# Mutations at the helical face of an ABM domain-containing protein

The surface of interest was formed mainly by two helices of the target, an ABM domain-containing protein from Debaryomycetaceae. Leucines and a methionine gave it a greasy centre, and around them lay glutamines, asparagines, a histidine and a few charged side chains. A binder for such a face needed nonpolar side chains for the middle and polar ones for the rim.

Target sequence: MGIITQEPPYYMVSFISKFTSDINHEEYSEIAQLMVSLAQKQPGYLGVDSVRDPITTQGITISYWKDKSCILNWKQNIDHQLAQRNGKGKFYSLFQVKIAKVESAYEFNKDA

Starting binder, an 89-residue minibinder: GKKSLSKRAAELIDELEKDFNGEKALKTFIKLIKLFVPSEDVSDEKAEKFFDFLKENPDKPEDAPPEYSYLLFAYQLAVMMAERLKKKQ

The predicted pose of the binder on its target:
Amino acid sequence: MGIITQEPPYYMVSFISKFTSDINHEEYSEIAQLMVSLAQKQPGYLGVDSVRDPITTQGITISYWKDKSCILNWKQNIDHQLAQRNGKGKFYSLFQVKIAKVESAYEFNKDA
Amino acid sequence: GKKSLSKRAAELIDELEKDFNGEKALKTFIKLIKLFVPSEDVSDEKAEKFFDFLKENPDKPEDAPPEYSYLLFAYQLAVMMAERLKKKQ
């Protein structure tokens, strides 16, 4: 889990998904790893938190961005990849994207 | 059988690198783009214009006009995928 060091305000994108029952895990993993690598290189990228329940396959990925314009460029690219890779539900039976402004934040880290 | 996406991309990248200005280069480039972008979202004409831009601007592909941003993203993904495969070998 990454810790965001930049002070608010900044933006976050929530991507909530669930795998289709017949997903090809190797194909998914291949493209997903590269998408993470490309996200890290995008202008305004601040970090990402991601988890996936191995039983329900529900996943939550939250990415963090400096401003809204950085998100719009990234979203355009993601929309094209989702259309190509998840056409007819190849990977996800459902997904949701939410964009939010982070107005305030605080944290605790016992070992910091 | 069915080749992995990374192998398909690497083969097309290798073909492009052998003859980037050759007669078959555009056809190979269009195949590569369509691995990562739905065919209905990119005409061959648009792909050709983007390819011409890349040939004319090899050091600054990020300067592509905004309407090509998703093609640049697809191309970068393909290159990274091919490079990752080479390092695993």
């Amino acid at each position: 889990m990454g810790i965001i060091t930049q002070e608010p305000p900044y933006y976050m994108v929530s991507f909530i998904s669930k795998f289709t029952s017949d997903i090809n895990h190797e194909e998914y993993s291949e493209i997903a790893q590269l998408m993470v690598s490309l996200a890290q290189k995008q202008p305004g990228y601040l970090g990402v938190d991601s988890v996936r329940d191995p039983i329900t396959t529900q996943g939550i990925t939250i990415s963090y961005w400096k401003d809204k314009s950085c998100i719009l460029n990234w979203k355009q690219n993601i929309d094209h990849q989702l259309a190509q890779r998840n056409g007819k539900g190849k990977f996800y039976s459902l997904f949701q994207v939410k964009i939010a402004k982070v107005e305030s934040a605080y944290e605790f880290n016992k070992d910091a | 059988g069915k080749k992995s996406l990374s192998k398909r991309a690497a083969e097309l990248i290798d073909e492009l690198e052998k003859d980037f200005n050759g007669e078959k280069a555009l056809k190979t480039f269009i195949k590569l783009i369509k691995l990562f972008v739905p065919s209905e979202d990119v005409s061959d004409e648009k792909a050709e214009k983007f390819f011409d831009f890349l040939k004319e601007n090899p050091d600054k592909p990020e300067d592509a006009p905004p309407e090509y941003s998703y093609l640049l993203f697809a191309y970068q993904l393909a290159v990274m995928m091919a490079e990752r495969l080479k390092k695993k070998q």

On the target, the first helix contributed Glu30, Ile31, Gln33, Leu34, Met35, Ser37 and Leu38, with Gln42 in the loop beyond. The second ran from Asn73 to Arg85 and included Trp74, Gln76, Asn77, His80, Gln81 and Gln84. The starting binder could not be placed reliably on this surface. Structures and changes in binding alike were predicted by computation, not measured.

Mutations were tried in sequence, each on the best design so far, here called the baseline.

## Phe36Met with Arg84Glu

The first step changed binder Phe36, in helix 2, to methionine, and binder Arg84, in helix 4, to glutamate. Because the starting binder had no dependable placement, the contacts of the old residues were unknown. The interaction between the target and the double variant was predicted to suffer, by a plain margin, and the starting design remained the baseline. The variant could not be placed reliably either, so the contacts offered no explanation.

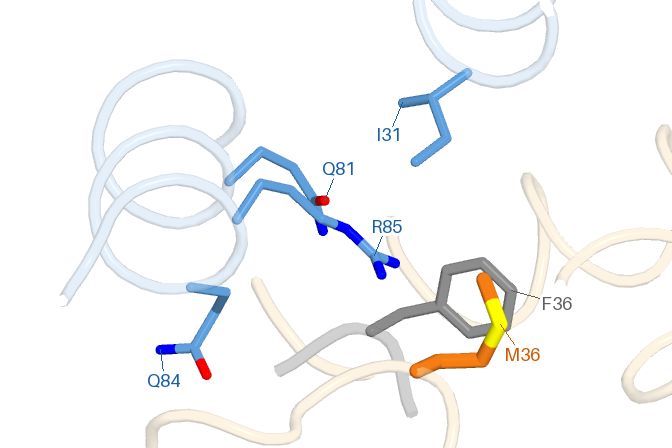
Close-up of Phe36Met, with the old side chain in gray, the new one in orange and target residues Ile31, Gln81, Gln84 and Arg85 in blue. These views use one predicted model apiece and draw its polar contacts as dashes; the text goes by what most predictions agree on, which may be fewer bonds.

## Ser6Tyr with Ser69Gln

Two small serines of the binder were enlarged: Ser6 in helix 1 became tyrosine and Ser69 in helix 4 became glutamine. Neither serine had a known contact. Grafting the pair onto the baseline was predicted to improve its grip on the target greatly, and the double variant became the new baseline. Tyr6 now hydrogen-bonded through its side chain to the backbone of target Glu30 and lay against Glu30 and Leu34, whereas Gln69 made no lasting contact. The tyrosine's ring and hydroxyl probably helped, although the two mutations were not separated.

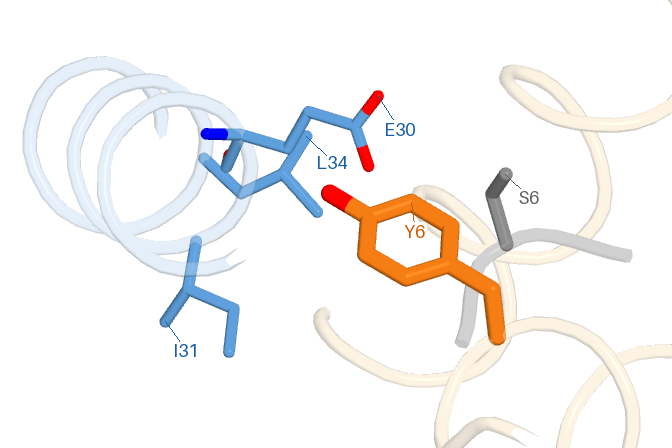
Close-up of Ser6Tyr, with target residues Glu30, Ile31 and Leu34.

## Tyr6Asp with Phe36Trp

The next step replaced the new Tyr6, with its contacts to target Glu30 and Leu34, by aspartate. It also changed binder Phe36, whose backbone hydrogen-bonded to target Gln81, to tryptophan. Predicted affinity for the target was far lower than the baseline's, so the baseline stood. The variant no longer had a reliable placement. Aspartate has no ring to cover Leu34 and would bring a negative charge towards Glu30, a likely handicap, but the tryptophan may have contributed.

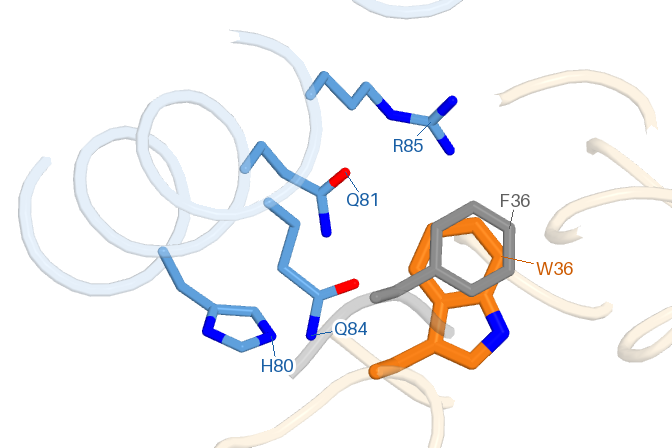
Close-up of Phe36Trp, with target residues His80, Gln81, Gln84 and Arg85.

## Lys46Asp with Arg84Lys

Binder Lys46, in helix 3, touched nothing on the target and became aspartate. Binder Arg84, which hydrogen-bonded to target Gln33 and lay against Leu34, became lysine. Carrying both mutations, the binder was probably much stronger than the baseline, and it took over that role. Asp46 still made no contact, and Lys84 only grazed target Glu30, Gln33 and Leu34. Elsewhere, binder Gln69 now contacted target Asn73, Gln76 and Asn77, while binder Leu77 lost its contact with Gln81. The gains at Gln69 may have mattered, but nothing tied them to either mutation.

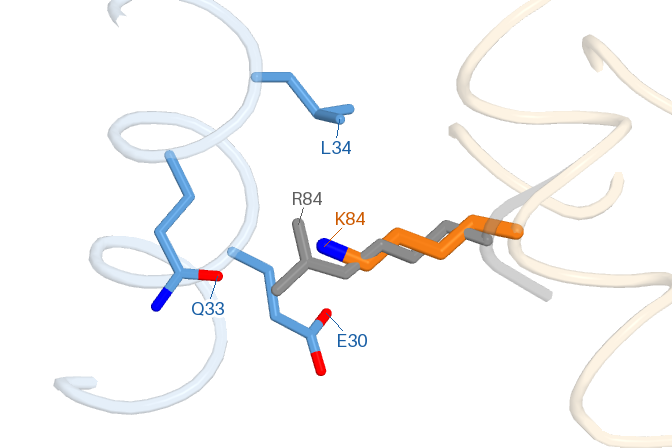
Close-up of Arg84Lys, with target residues Glu30, Gln33 and Leu34.

## Leu77Phe

Binder Leu77, in helix 4, sat against target Leu34 and Leu38 in the greasy centre. Here it became phenylalanine, which is also nonpolar but larger. The interaction between the target and the Leu77Phe variant was predicted to suffer badly, and the baseline was kept. No reliable placement remained, so the contacts could not show why.

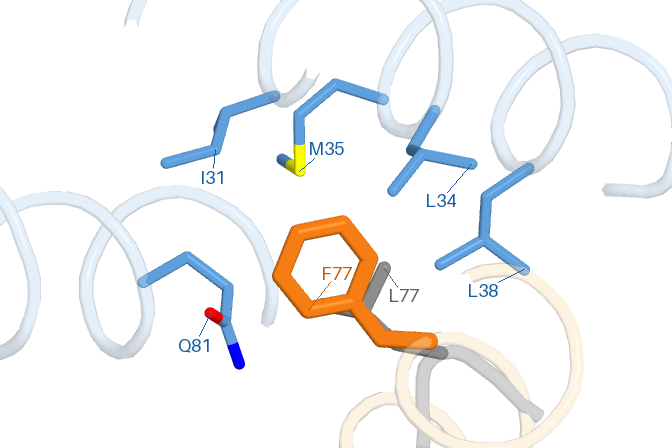
Close-up of Leu77Phe, with target residues Ile31, Leu34, Met35, Leu38 and Gln81.

## Asp19Asn

Binder Asp19 lay in a loop and had no lasting contact with the target. Its replacement by asparagine removed a negative charge at nearly constant size. Grafting Asp19Asn onto the baseline was predicted to leave its grip on the target essentially unchanged, and the mutation was not carried forward. Asn19 made no contact either, which probably explains the indifference.

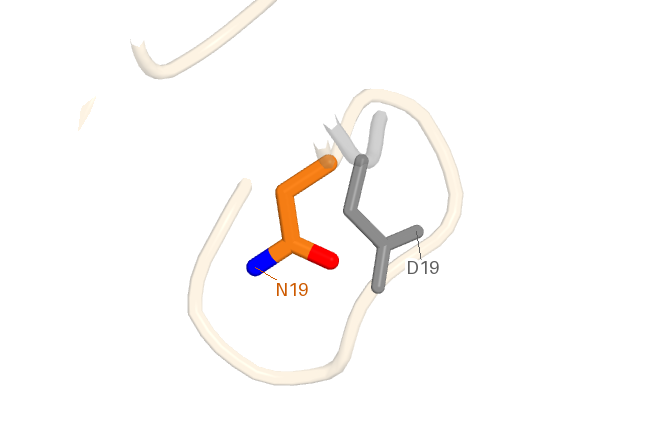
Close-up of Asp19Asn, with no target residue close enough to be drawn.

## Lys34Thr with Leu77Phe

Phenylalanine was tried again at binder position 77, in place of the leucine resting on target Leu34 and Leu38. This time it came with threonine for binder Lys34, a helix 2 residue whose backbone hydrogen-bonded to target Gln84. The double variant's predicted affinity was similar to the baseline's, and the baseline was retained. Thr34 kept the backbone bond, as might be expected of a contact that does not use the side chain. Phe77 lay against target Leu34, Met35, Leu38 and Gln81. Binder Gln76 gained a hydrogen bond to target Gln42, while binder Phe73 lost its packing there. Phenylalanine at 77 was therefore not excluded in every context.

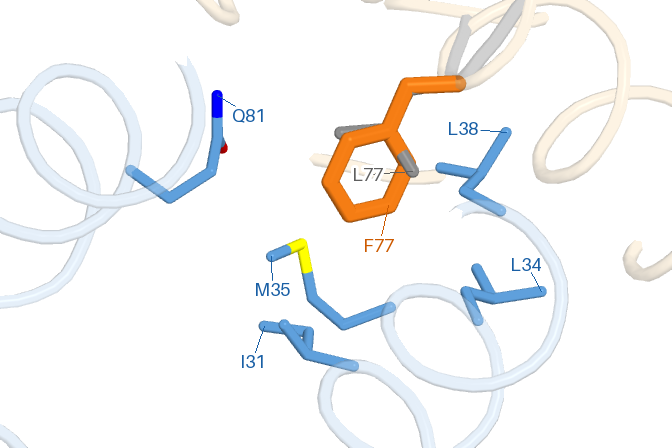
Close-up of Leu77Phe, with target residues Ile31, Leu34, Met35, Leu38 and Gln81.

## Tyr6Phe with Pro38Tyr

Binder Tyr6, bonded to the backbone of target Glu30 and resting on Leu34, became phenylalanine, which keeps the ring but lacks the hydroxyl. Binder Pro38, in the loop after helix 2, lay against target His80 and Gln84 and became tyrosine. Carrying the pair, the binder was probably far weaker than the baseline, which stayed in place. Reliable placement was lost. The much larger side chain at 38 may have been hard to accommodate, but this step could not apportion the blame.

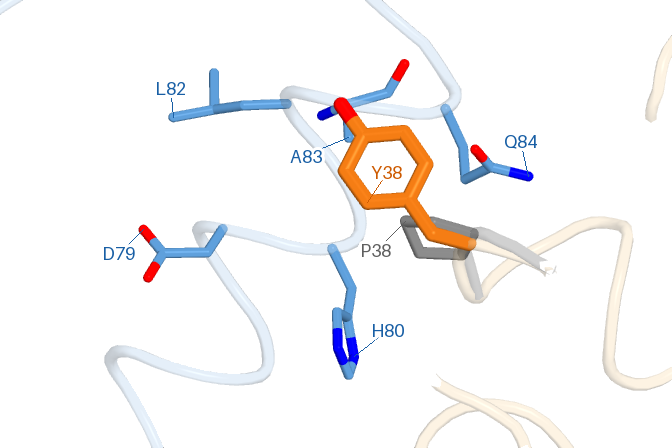
Close-up of Pro38Tyr, the variant laid onto the earlier design's pose, with target residues Asp79, His80, Leu82, Ala83 and Gln84.

## Leu77Ala with Lys88Phe

Binder Leu77, against target Leu34 and Leu38, was cut back to alanine. Binder Lys88, near the end of helix 4, formed a salt bridge with target Glu30 and became phenylalanine. The interaction between the target and this variant was predicted to suffer severely, leaving the baseline as it was. The variant had no dependable placement. Alanine offers less nonpolar surface and phenylalanine cannot form a salt bridge, so either loss, or both, could have been responsible.

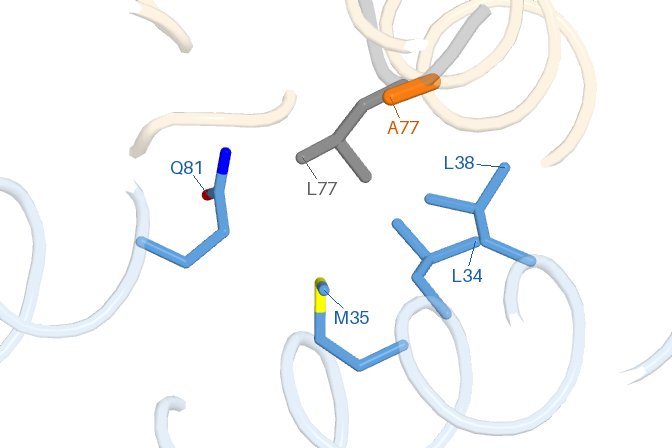
Close-up of Leu77Ala, with target residues Leu34, Met35, Leu38 and Gln81.

## Pro38Tyr

Pro38Tyr was next made alone, again replacing the binder's proline beside target His80 and Gln84. Grafting it onto the baseline was predicted to loosen the grip on the target drastically, and it was not carried forward. Reliable placement was lost once more. The tyrosine's bulk was probably unwelcome in this loop. The mutation was damaging without any change at position 6, so the effect of Tyr6Phe remained unknown.

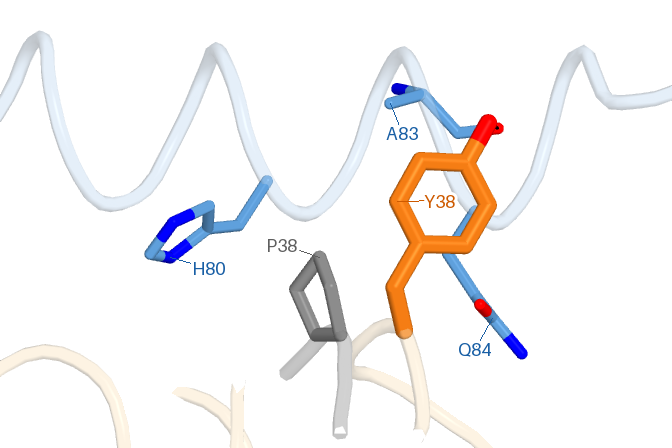
Close-up of Pro38Tyr, with target residues His80, Ala83 and Gln84.

## Gln69Ser

Binder Gln69 lay against target Asn73 and hydrogen-bonded to Gln76 and Asn77. This step returned it to the original serine. Predicted affinity was plainly lower than the baseline's, and glutamine was kept. Ser69 made only fleeting contact with the same three target residues, probably because its side chain is shorter.

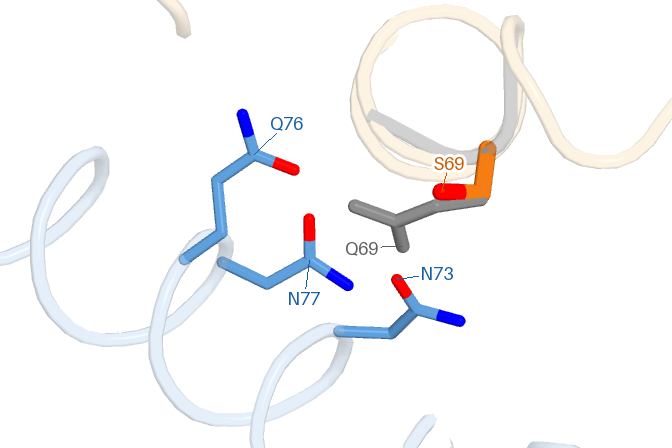
Close-up of Gln69Ser, with target residues Asn73, Gln76 and Asn77.

## Asp41Lys with Leu77Val

Binder Asp41, a loop residue hydrogen-bonded to target His80, became lysine, which reversed its charge. Binder Leu77, on target Leu34 and Leu38, became the smaller valine. Carrying both, the binder was probably much weaker than the baseline, which was retained. No reliable placement survived. Loss of the aspartate's bond and of leucine's bulk are both plausible causes, and they were not separated.

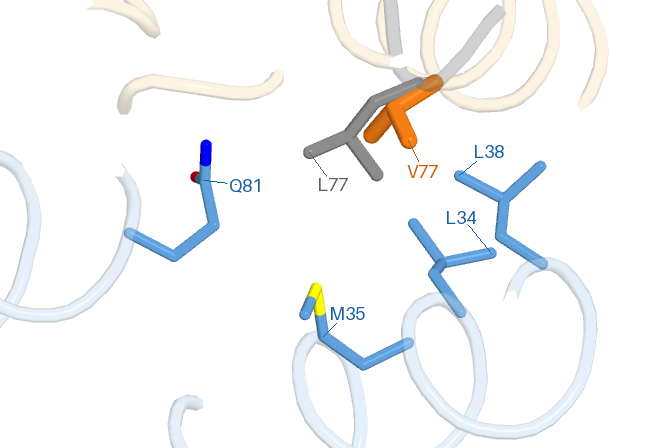
Close-up of Leu77Val, the variant laid onto the earlier design's pose, with target residues Leu34, Met35, Leu38 and Gln81.

## Tyr6Trp with Phe36His

Binder Tyr6, with its bond to the backbone of target Glu30 and its packing on Leu34, became tryptophan. Binder Phe36, bonded through its backbone to target Gln81, became histidine. The interaction between the target and the double variant was predicted to be largely unaffected, and the baseline did not change. Trp6 lost the hydrogen bond but covered Glu30 and Leu34. His36 kept the backbone bond and added a hydrogen bond to target Arg85. Binder Lys2 gained packing on target Glu27, while Gln69 lost its bond to Gln76. Retaining an aromatic ring at position 6 probably limited the cost.

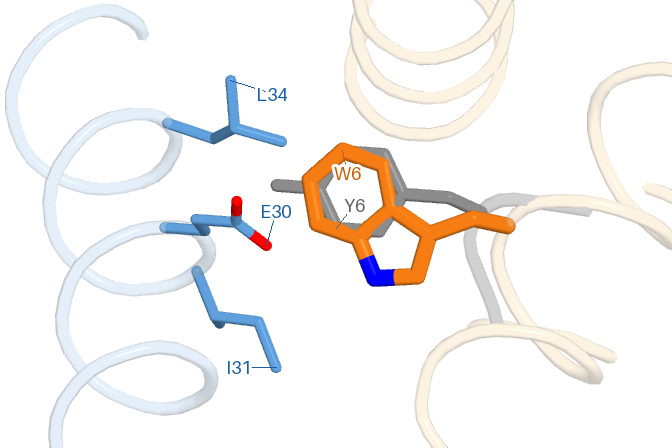
Close-up of Tyr6Trp, with target residues Glu30, Ile31 and Leu34.

## Ile30Lys

Binder Ile30, in helix 2, made no lasting contact with the target and was replaced by lysine, exchanging a nonpolar side chain for a charged one. Grafting Ile30Lys onto the baseline was predicted to improve its grip on the target by a plain margin, and the variant became the new baseline. Lys30 made no lasting contact either, so the interface did not explain the gain.

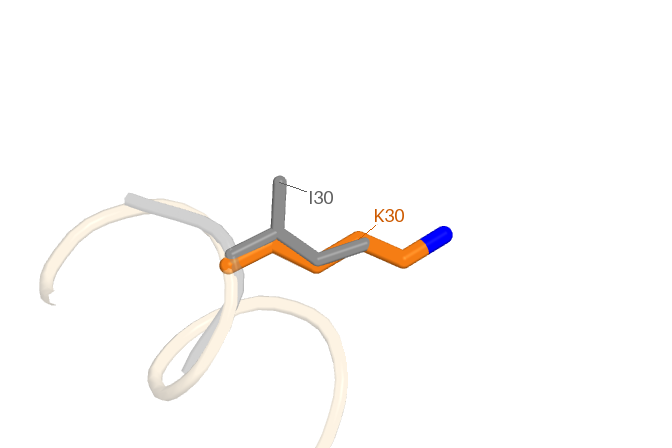
Close-up of Ile30Lys, with no target residue close enough to be drawn.

## Lys34Arg with Leu35Ser

Two neighbours at the end of binder helix 2 were changed: Lys34 to arginine and Leu35 to serine. Their backbones hydrogen-bonded to target Gln84 and Arg85, respectively. Predicted affinity fell far below the baseline's, and the baseline stood. The variant lacked a reliable placement. Arginine preserves the positive charge, whereas serine gives up leucine's nonpolar bulk. The latter was perhaps the more disruptive change, though the pair was not separated.

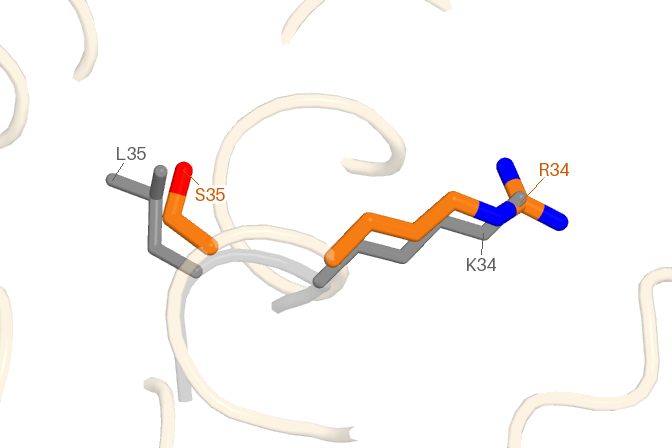
Close-up of Lys34Arg and Leu35Ser, with no target residue close enough to be drawn.

## Phe73Trp

Binder Phe73, in helix 4, lay against target Met35, Leu38, Gln42, Trp74 and Asn77. It became tryptophan, a larger aromatic residue. Carrying Phe73Trp, the binder was probably far weaker than the baseline, which was left unchanged. The variant still packed on Leu38, Trp74 and Asn77, added Asn73 and Gln76, and hydrogen-bonded to Gln42, but it lost Met35. Binder Leu77 gained Met35, while binder Gln69 lost its contacts with Asn73 and Gln76. The larger ring may have displaced Gln69, at more cost than its own new contacts repaid.

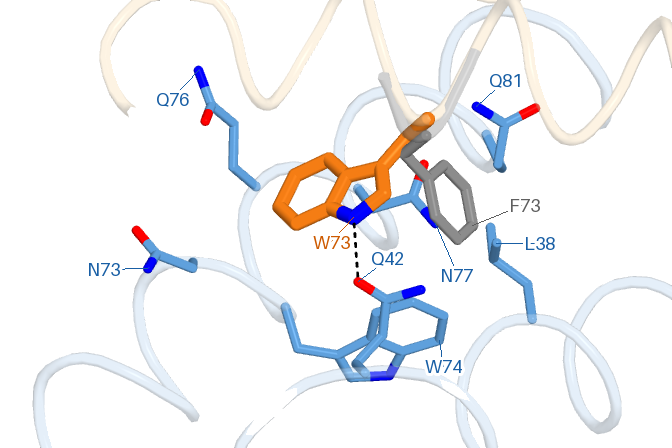
Close-up of Phe73Trp, with target residues Leu38, Gln42, Asn73, Trp74, Gln76, Asn77 and Gln81.

## The best design

The baseline after Ile30Lys was the best design overall. It carried Ser6Tyr, Ile30Lys, Lys46Asp, Ser69Gln and Arg84Lys, was predicted to bind far more strongly than the starting binder, and had a dependable modelled interface.

Final binder: GKKSLYKRAAELIDELEKDFNGEKALKTFKKLIKLFVPSEDVSDEDAEKFFDFLKENPDKPEDAPPEYQYLLFAYQLAVMMAEKLKKKQ

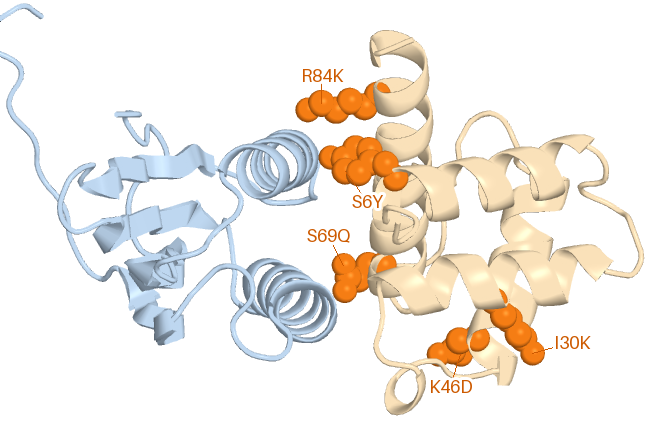
The whole final complex, with the target in pale blue, the binder in pale orange and the side chains that differ from the start as orange spheres.

## What this target wants from a binder

The predictions favored a nonpolar core from binder helix 4. Phe73 suited its place better than tryptophan. Leu77 was the safest choice at its position: phenylalanine was harmful alone but tolerated beside Thr34, while alanine and valine failed only in pairs. At position 69, glutamine, long and polar, was favored over serine for reaching target Asn73, Gln76 and Asn77.

On helix 1, an aromatic residue at position 6 was favored beside target Glu30 and Leu34. Tyrosine served well and tryptophan was tolerated alongside His36, whereas aspartate appeared only in a failed pair. In the loop, compact Pro38 was preferred and tyrosine was best avoided. Keeping Leu35, Asp41 and Lys88 was prudent, though each was tested only in company. The backbone bonds at positions 34 and 36 survived some changes of side chain.

Away from the contacts, Lys30 was favored for reasons the interface did not reveal. The benefit of Asp46 and Lys84 belonged to the pair.